Biochemist: The target is TusB, a sulfurtransferase complex subunit from Methanothrix, and the binder is an antibody Fv.

Target: MINSDLRVQETESRNAEDSKRHIFLLTKPPGSERTKLCLRLVERTEDAVLYLAGDGVFNLLGDSLDVLAATMQSPVRIYACREDMQARGVKSAGKATVLDDFYDRMVADMMDERNKAYSF

Starting design: VH: QVQLVQSGAEVKKPGASVKVSCKASGYNIIDYPVNWMRQAPGQGLEWMGWIIPRAGKTTYADKFQGRVTFTLDTSISTAYMELSRLRSDDTAVYYCARFGEGLIYLPYLVIWGQGTLVTVSS VL: DVVMTQSPLSLPVTLGQPASISCRSSQSLLLSEGDTYLHWYLQKPGQSPQLLIYEVSNRASGVPDRFSGSGSGTDFTLKISRVEAEDVGVYYCMQGRKYPLTFGQGTKLEIK

Where is the site?

Structural biologist: It spans a helix around D66 to T71, the loop through P75, strand residues R21, D47 and R77, and a loop around G94. Nothing here has been made or assayed; structures and outcomes alike are computed. Numbering is sequential along each chain. I label binder residues heavy or light; the rest are the target's.

Biochemist: Light D35 forms salt bridges with R21 and R77 but sits near the like-charged D47. Any binding benefit from light D35→N?

Structural biologist: No predicted benefit, no harm. Asparagine hydrogen-bonds to R77 and rests against it. Relief from repulsion may offset the lost salt bridges. The starting design remains our baseline.

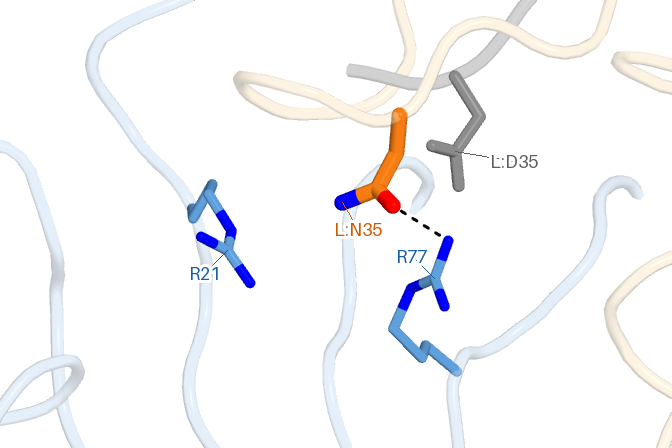
Light D35→N near target R21 and R77, with the old side chain gray, the new one orange and target residues blue. Throughout, dashed lines are the polar contacts of just the one model drawn; the text follows the consensus of the predictions, so the two can differ.

Biochemist: Light Y37 lies against P75. After light Y37→V, does binding go down?

Structural biologist: Yes, predicted binding falls, so tyrosine stays. Valine makes no steady contact, probably being too short, and the pose shifts, costing heavy Y105 its hydrogen bond to the L65 backbone.

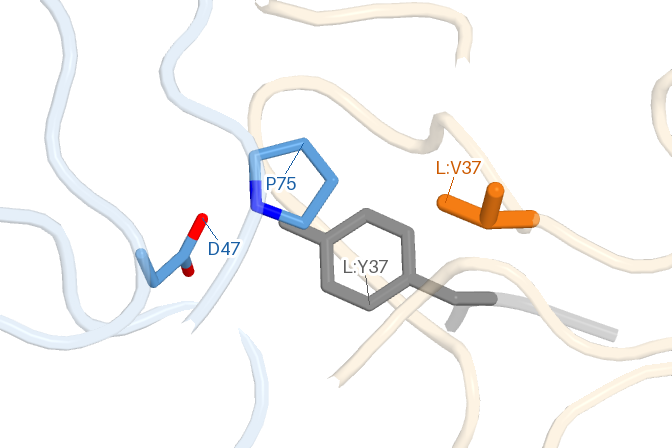
Light Y37→V with target D47 and P75.

Biochemist: Heavy I104 touches K95. Does heavy I104→Y push affinity up or down?

Structural biologist: Neither, in the model. Tyrosine keeps K95 and adds A69, but the extra contact apparently earns little. The baseline stands.

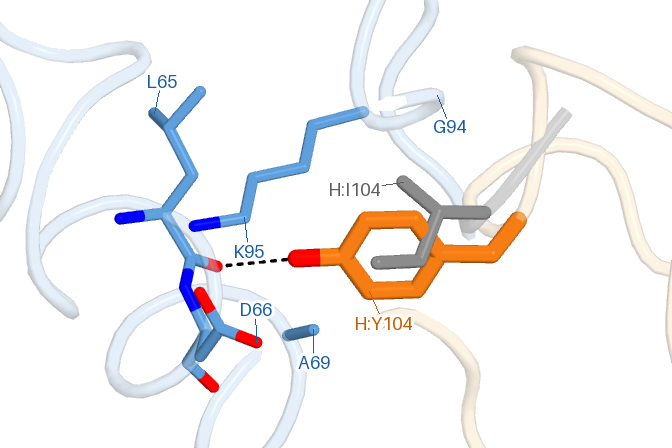
Heavy I104→Y with target A69 and K95.

Biochemist: Heavy Y105 hydrogen-bonds to the L65 backbone and nestles among L65, A69, V76 and I78. Could heavy Y105→F boost binding?

Structural biologist: No, predicted binding stays level, and tyrosine remains. Phenylalanine contacts L65, A69, M72 and I78, suggesting that the ring matters more here than the hydroxyl.

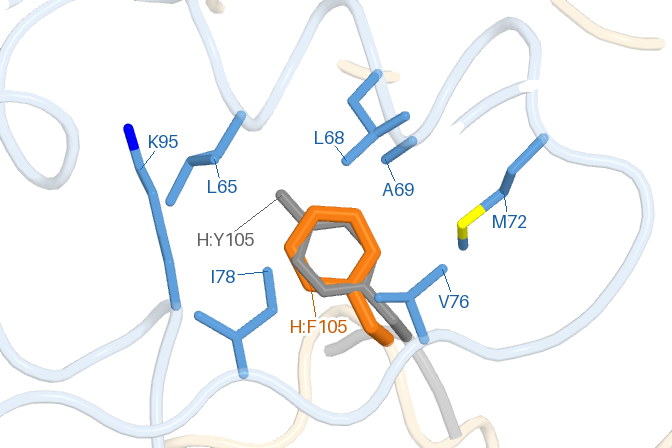
Heavy Y105→F with target L65, A69, M72 and I78.

Biochemist: Heavy I52, in CDR-H2, meets the helix at D66, A69 and A70. Any benefit from heavy I52→V?

Structural biologist: Yes, a predicted benefit, making this candidate the baseline. Valine touches only A70, while heavy R54 gains a salt bridge to D63 and heavy Y105 a hydrogen bond to D66. The smaller side chain may let its neighbors settle against the helix.

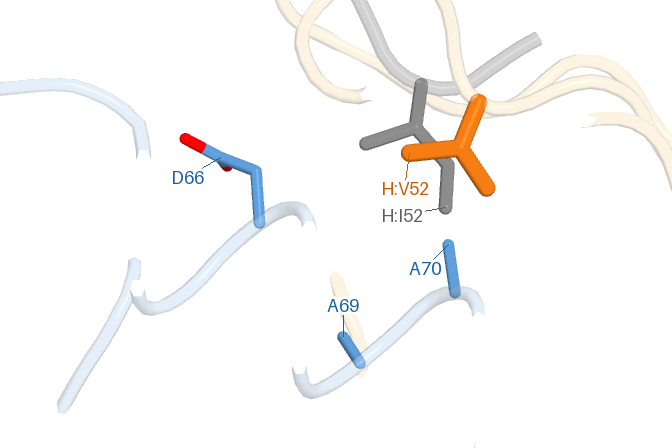
Heavy I52→V with target D66, A69 and A70.

Biochemist: In this baseline, light S32 touches R21, light R97 pairs with D47, and light Y99 contacts Q73 and S74, with a backbone hydrogen bond to Q73. After light S32→D, R97→K and Y99→I together, does binding drop?

Structural biologist: Yes, the predicted drop is large, and none is kept. The model cannot place this candidate reliably, so contacts offer no explanation, and no single substitution can be blamed.

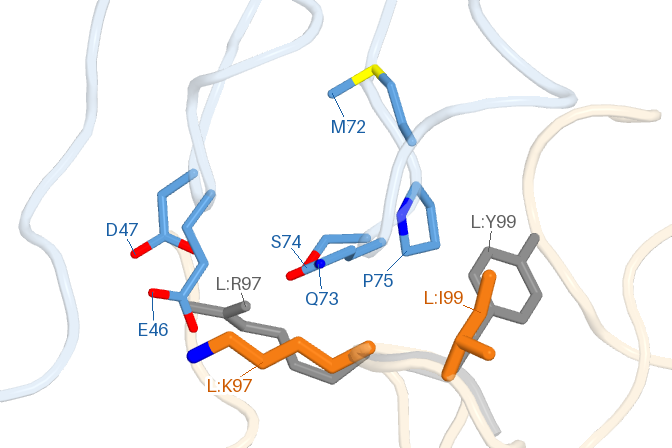
Light Y99→I and R97→K laid onto the earlier design's pose, with target D47, Q73 and S74.

Biochemist: Heavy V52 rests on A70. Which way does heavy V52→Y move affinity?

Structural biologist: Far down, by prediction, with no dependable pose. Since valine also beats isoleucine, I infer that room beside the helix is limited. Valine stays.

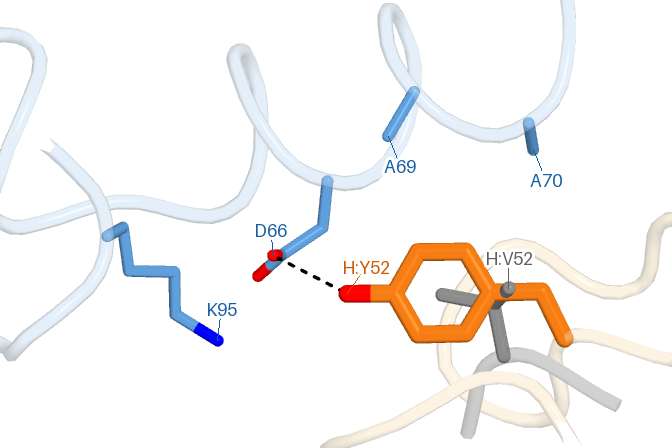
Heavy V52→Y with target D66, A69 and A70.

Biochemist: Light R97, in CDR-L3, has that salt bridge to D47. Could light R97→P strengthen binding?

Structural biologist: No, it is expected to weaken binding greatly, so arginine stays. Proline only grazes Q73, S74 and P75, the pose shifts, and light Y99 loses its backbone bond to Q73. Both the missing charge and proline's constrained backbone could contribute.

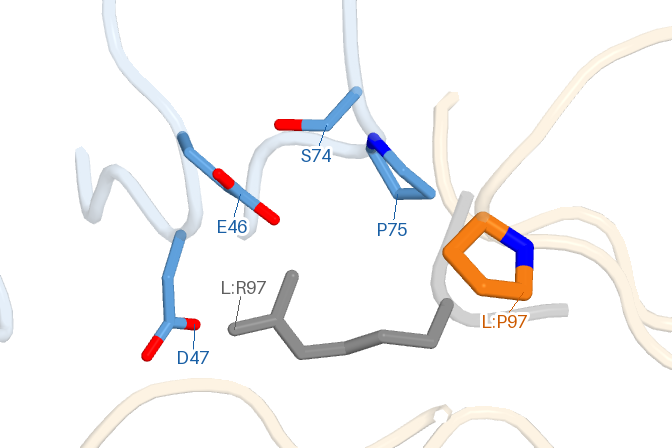
Light R97→P with target D47, S74 and P75.

Biochemist: Heavy R54 forms a salt bridge with D63 and leans on D66. Any gain from heavy R54→Y?

Structural biologist: None. It's a large predicted liability and is dropped. Tyrosine touches G62, D63 and D66, but a neutral ring probably suits this acidic patch less than a flexible, positive side chain.

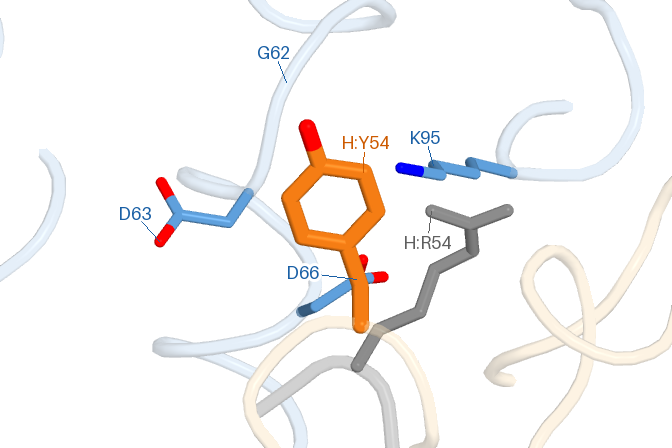
Heavy R54→Y with target G62, D63 and D66.

Biochemist: Heavy Y105, in CDR-H3, now hydrogen-bonds to D66 and lies against it and A69. Does binding decline after heavy Y105→R?

Structural biologist: Yes, steeply in the prediction, so the baseline holds. Arginine instead contacts I78, A96 and T97, hydrogen-bonding to T97. Given that phenylalanine is tolerated, an aromatic ring against the helix seems important.

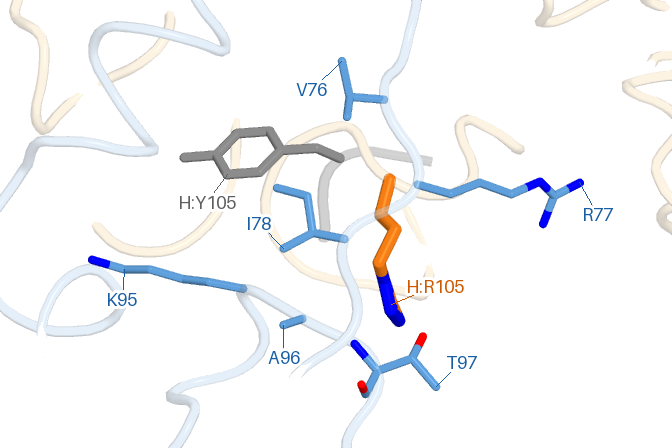
Heavy Y105→R with target I78, A96 and T97, the old binder laid onto the new pose.

Biochemist: Light L31, in CDR-L1, touches D47, and its backbone hydrogen-bonds to R21. Does light L31→R send affinity up or down?

Structural biologist: Up, as computed, and this becomes the baseline. Arginine forms a salt bridge with D47 and hydrogen bonds to the A48 and P75 backbones. Matching an acid with a positive charge plausibly outweighs the loss of the salt bridge between light E55 and R77.

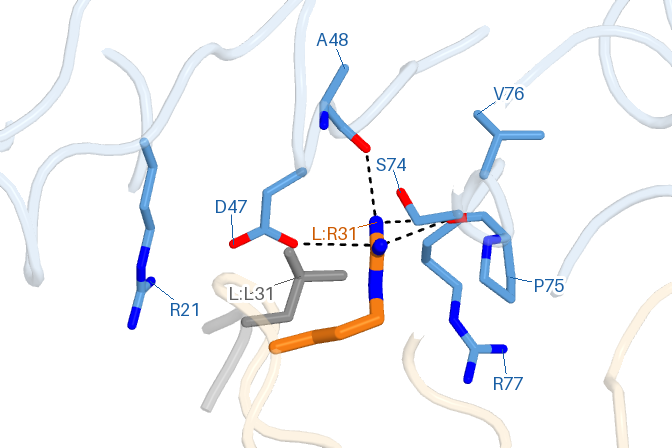
Light L31→R with target D47, A48 and P75.

Biochemist: Heavy R54 now just contacts D66, heavy G102 skims G94, and light E33 scarcely reaches V49 and R77. Could heavy R54→K, heavy G102→E and light E33→D together boost binding?

Structural biologist: Yes, predicted binding improves, and all three enter the baseline. Lysine still contacts D66 and glutamate only skims G94, while aspartate settles against R77 in a salt bridge. That pairing is a plausible cause, but this candidate cannot separate the three effects.

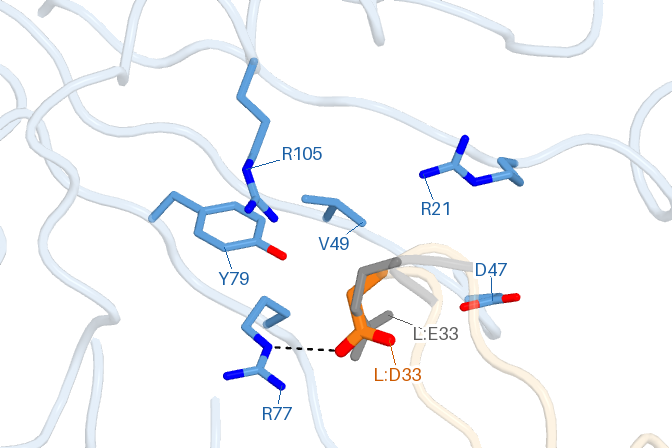
Light E33→D with target V49 and R77.

Biochemist: Light G96 brushes P75. Any benefit from light G96→R?

Structural biologist: None; the predicted penalty is large, so glycine stays. Both the new arginine and light R31 end up near the positive R77, and light D33 no longer packs against it. Charge repulsion is a likely cause.

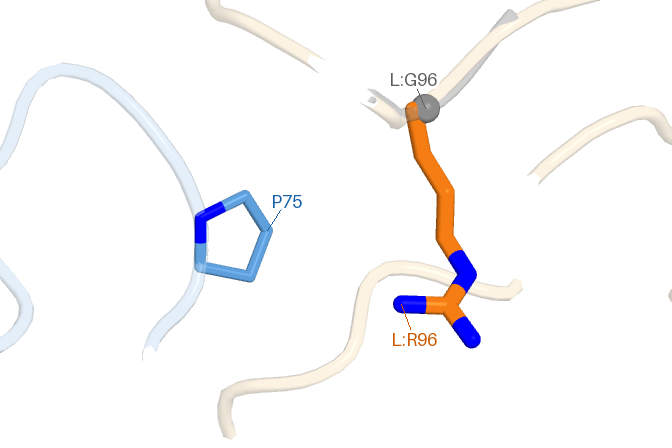
Light G96→R with target P75, the old binder laid onto the new pose.

Biochemist: Light L29 has no consistent contact with the target. After light L29→F, does binding go down?

Structural biologist: No, it stays level in the model, and leucine is retained. Phenylalanine doesn't engage the target either. Light S32 loses some hydrogen bonds and light D33 its salt bridge, so the contacts don't fully explain the tie.

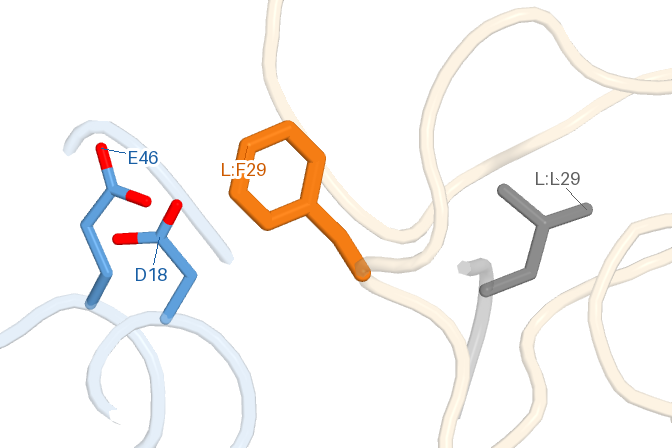
Light L29→F with target D18 and E46, the old binder laid onto the new pose.

Biochemist: Light S32 hydrogen-bonds to R21 and D47. Does light S32→R raise or lower affinity?

Structural biologist: Neither, the prediction suggests, so serine stays. Arginine keeps the bonds made by its backbone, touches S19 and hydrogen-bonds to H22. Light R97 gains a salt bridge to E46, but light D33 loses R77, so gains and losses may cancel.

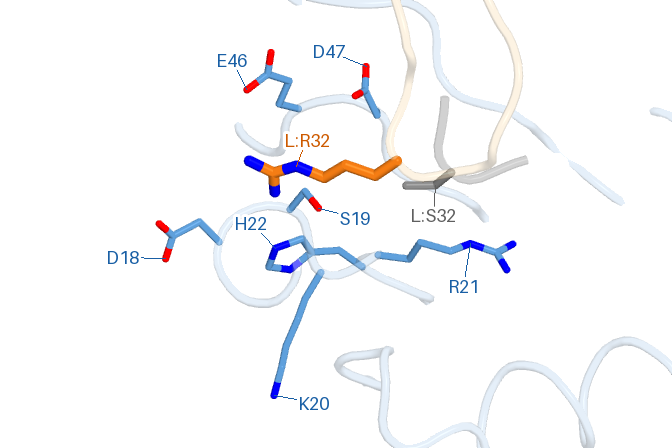
Light S32→R with target S19, R21, H22 and D47.

Biochemist: Heavy I104 now sits against G94, their backbones hydrogen-bonded. Could heavy I104→N improve binding?

Structural biologist: No, it is predicted to reduce binding and isn't kept. Asparagine preserves those contacts and adds a hydrogen bond to the A93 backbone, so the contacts don't explain the loss. With tyrosine tolerated earlier, this position may prefer a more hydrophobic side chain.

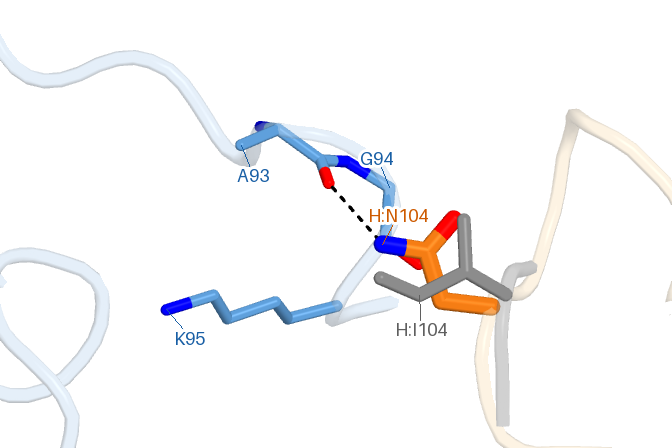
Heavy I104→N with target A93 and G94.

Biochemist: Heavy K54 lies against D66. Any advantage in heavy K54→Y?

Structural biologist: None. It's a severe predicted liability, and lysine stays. Tyrosine still touches D66, but it fares badly in place of either arginine or lysine, which suggests a preference for positive charge or flexibility.

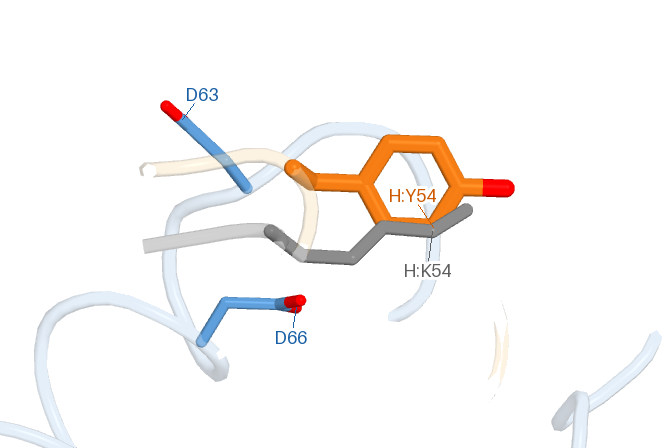
Heavy K54→Y with target D63 and D66.

Biochemist: Which design comes out best overall?

Structural biologist: The one carrying heavy I52→V, R54→K and G102→E with light L31→R and E33→D. Its predicted binding is far better than the starting design's, and its interface is modelled with confidence.

Final design: VH: QVQLVQSGAEVKKPGASVKVSCKASGYNIIDYPVNWMRQAPGQGLEWMGWIVPKAGKTTYADKFQGRVTFTLDTSISTAYMELSRLRSDDTAVYYCARFGEELIYLPYLVIWGQGTLVTVSS VL: DVVMTQSPLSLPVTLGQPASISCRSSQSLLRSDGDTYLHWYLQKPGQSPQLLIYEVSNRASGVPDRFSGSGSGTDFTLKISRVEAEDVGVYYCMQGRKYPLTFGQGTKLEIK

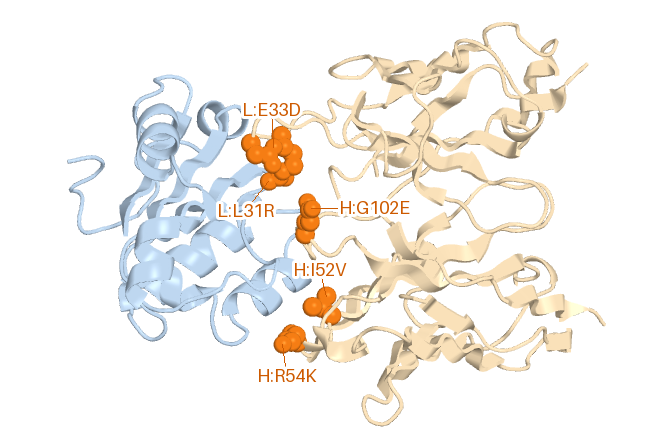
The final complex, with the target pale blue, the binder pale orange and side chains that differ from the start as orange spheres.

Biochemist: What does this target want from a binder?

Structural biologist: Along the helix, the predictions favor a small hydrophobic residue at heavy 52, a flexible positive one at heavy 54 and an aromatic ring at heavy 105. Beside G94, heavy 104 seems to prefer some hydrophobic bulk.

For the light chain, they favor matched charges: arginines at light 31 and 97 for D47, and aspartates at light 33 and 35 for R77, although asparagine is tolerated at light 35 in the starting design. Tyrosine is preferred over valine at light 37, and light Y99 covers Q73 to P75.

They argue against bulk at heavy 52, tyrosine at heavy 54, asparagine at heavy 104, arginine at heavy 105, proline at light 97 and a positive charge at light 96, near R77. An added contact or hydrogen bond alone does not ensure better predicted binding.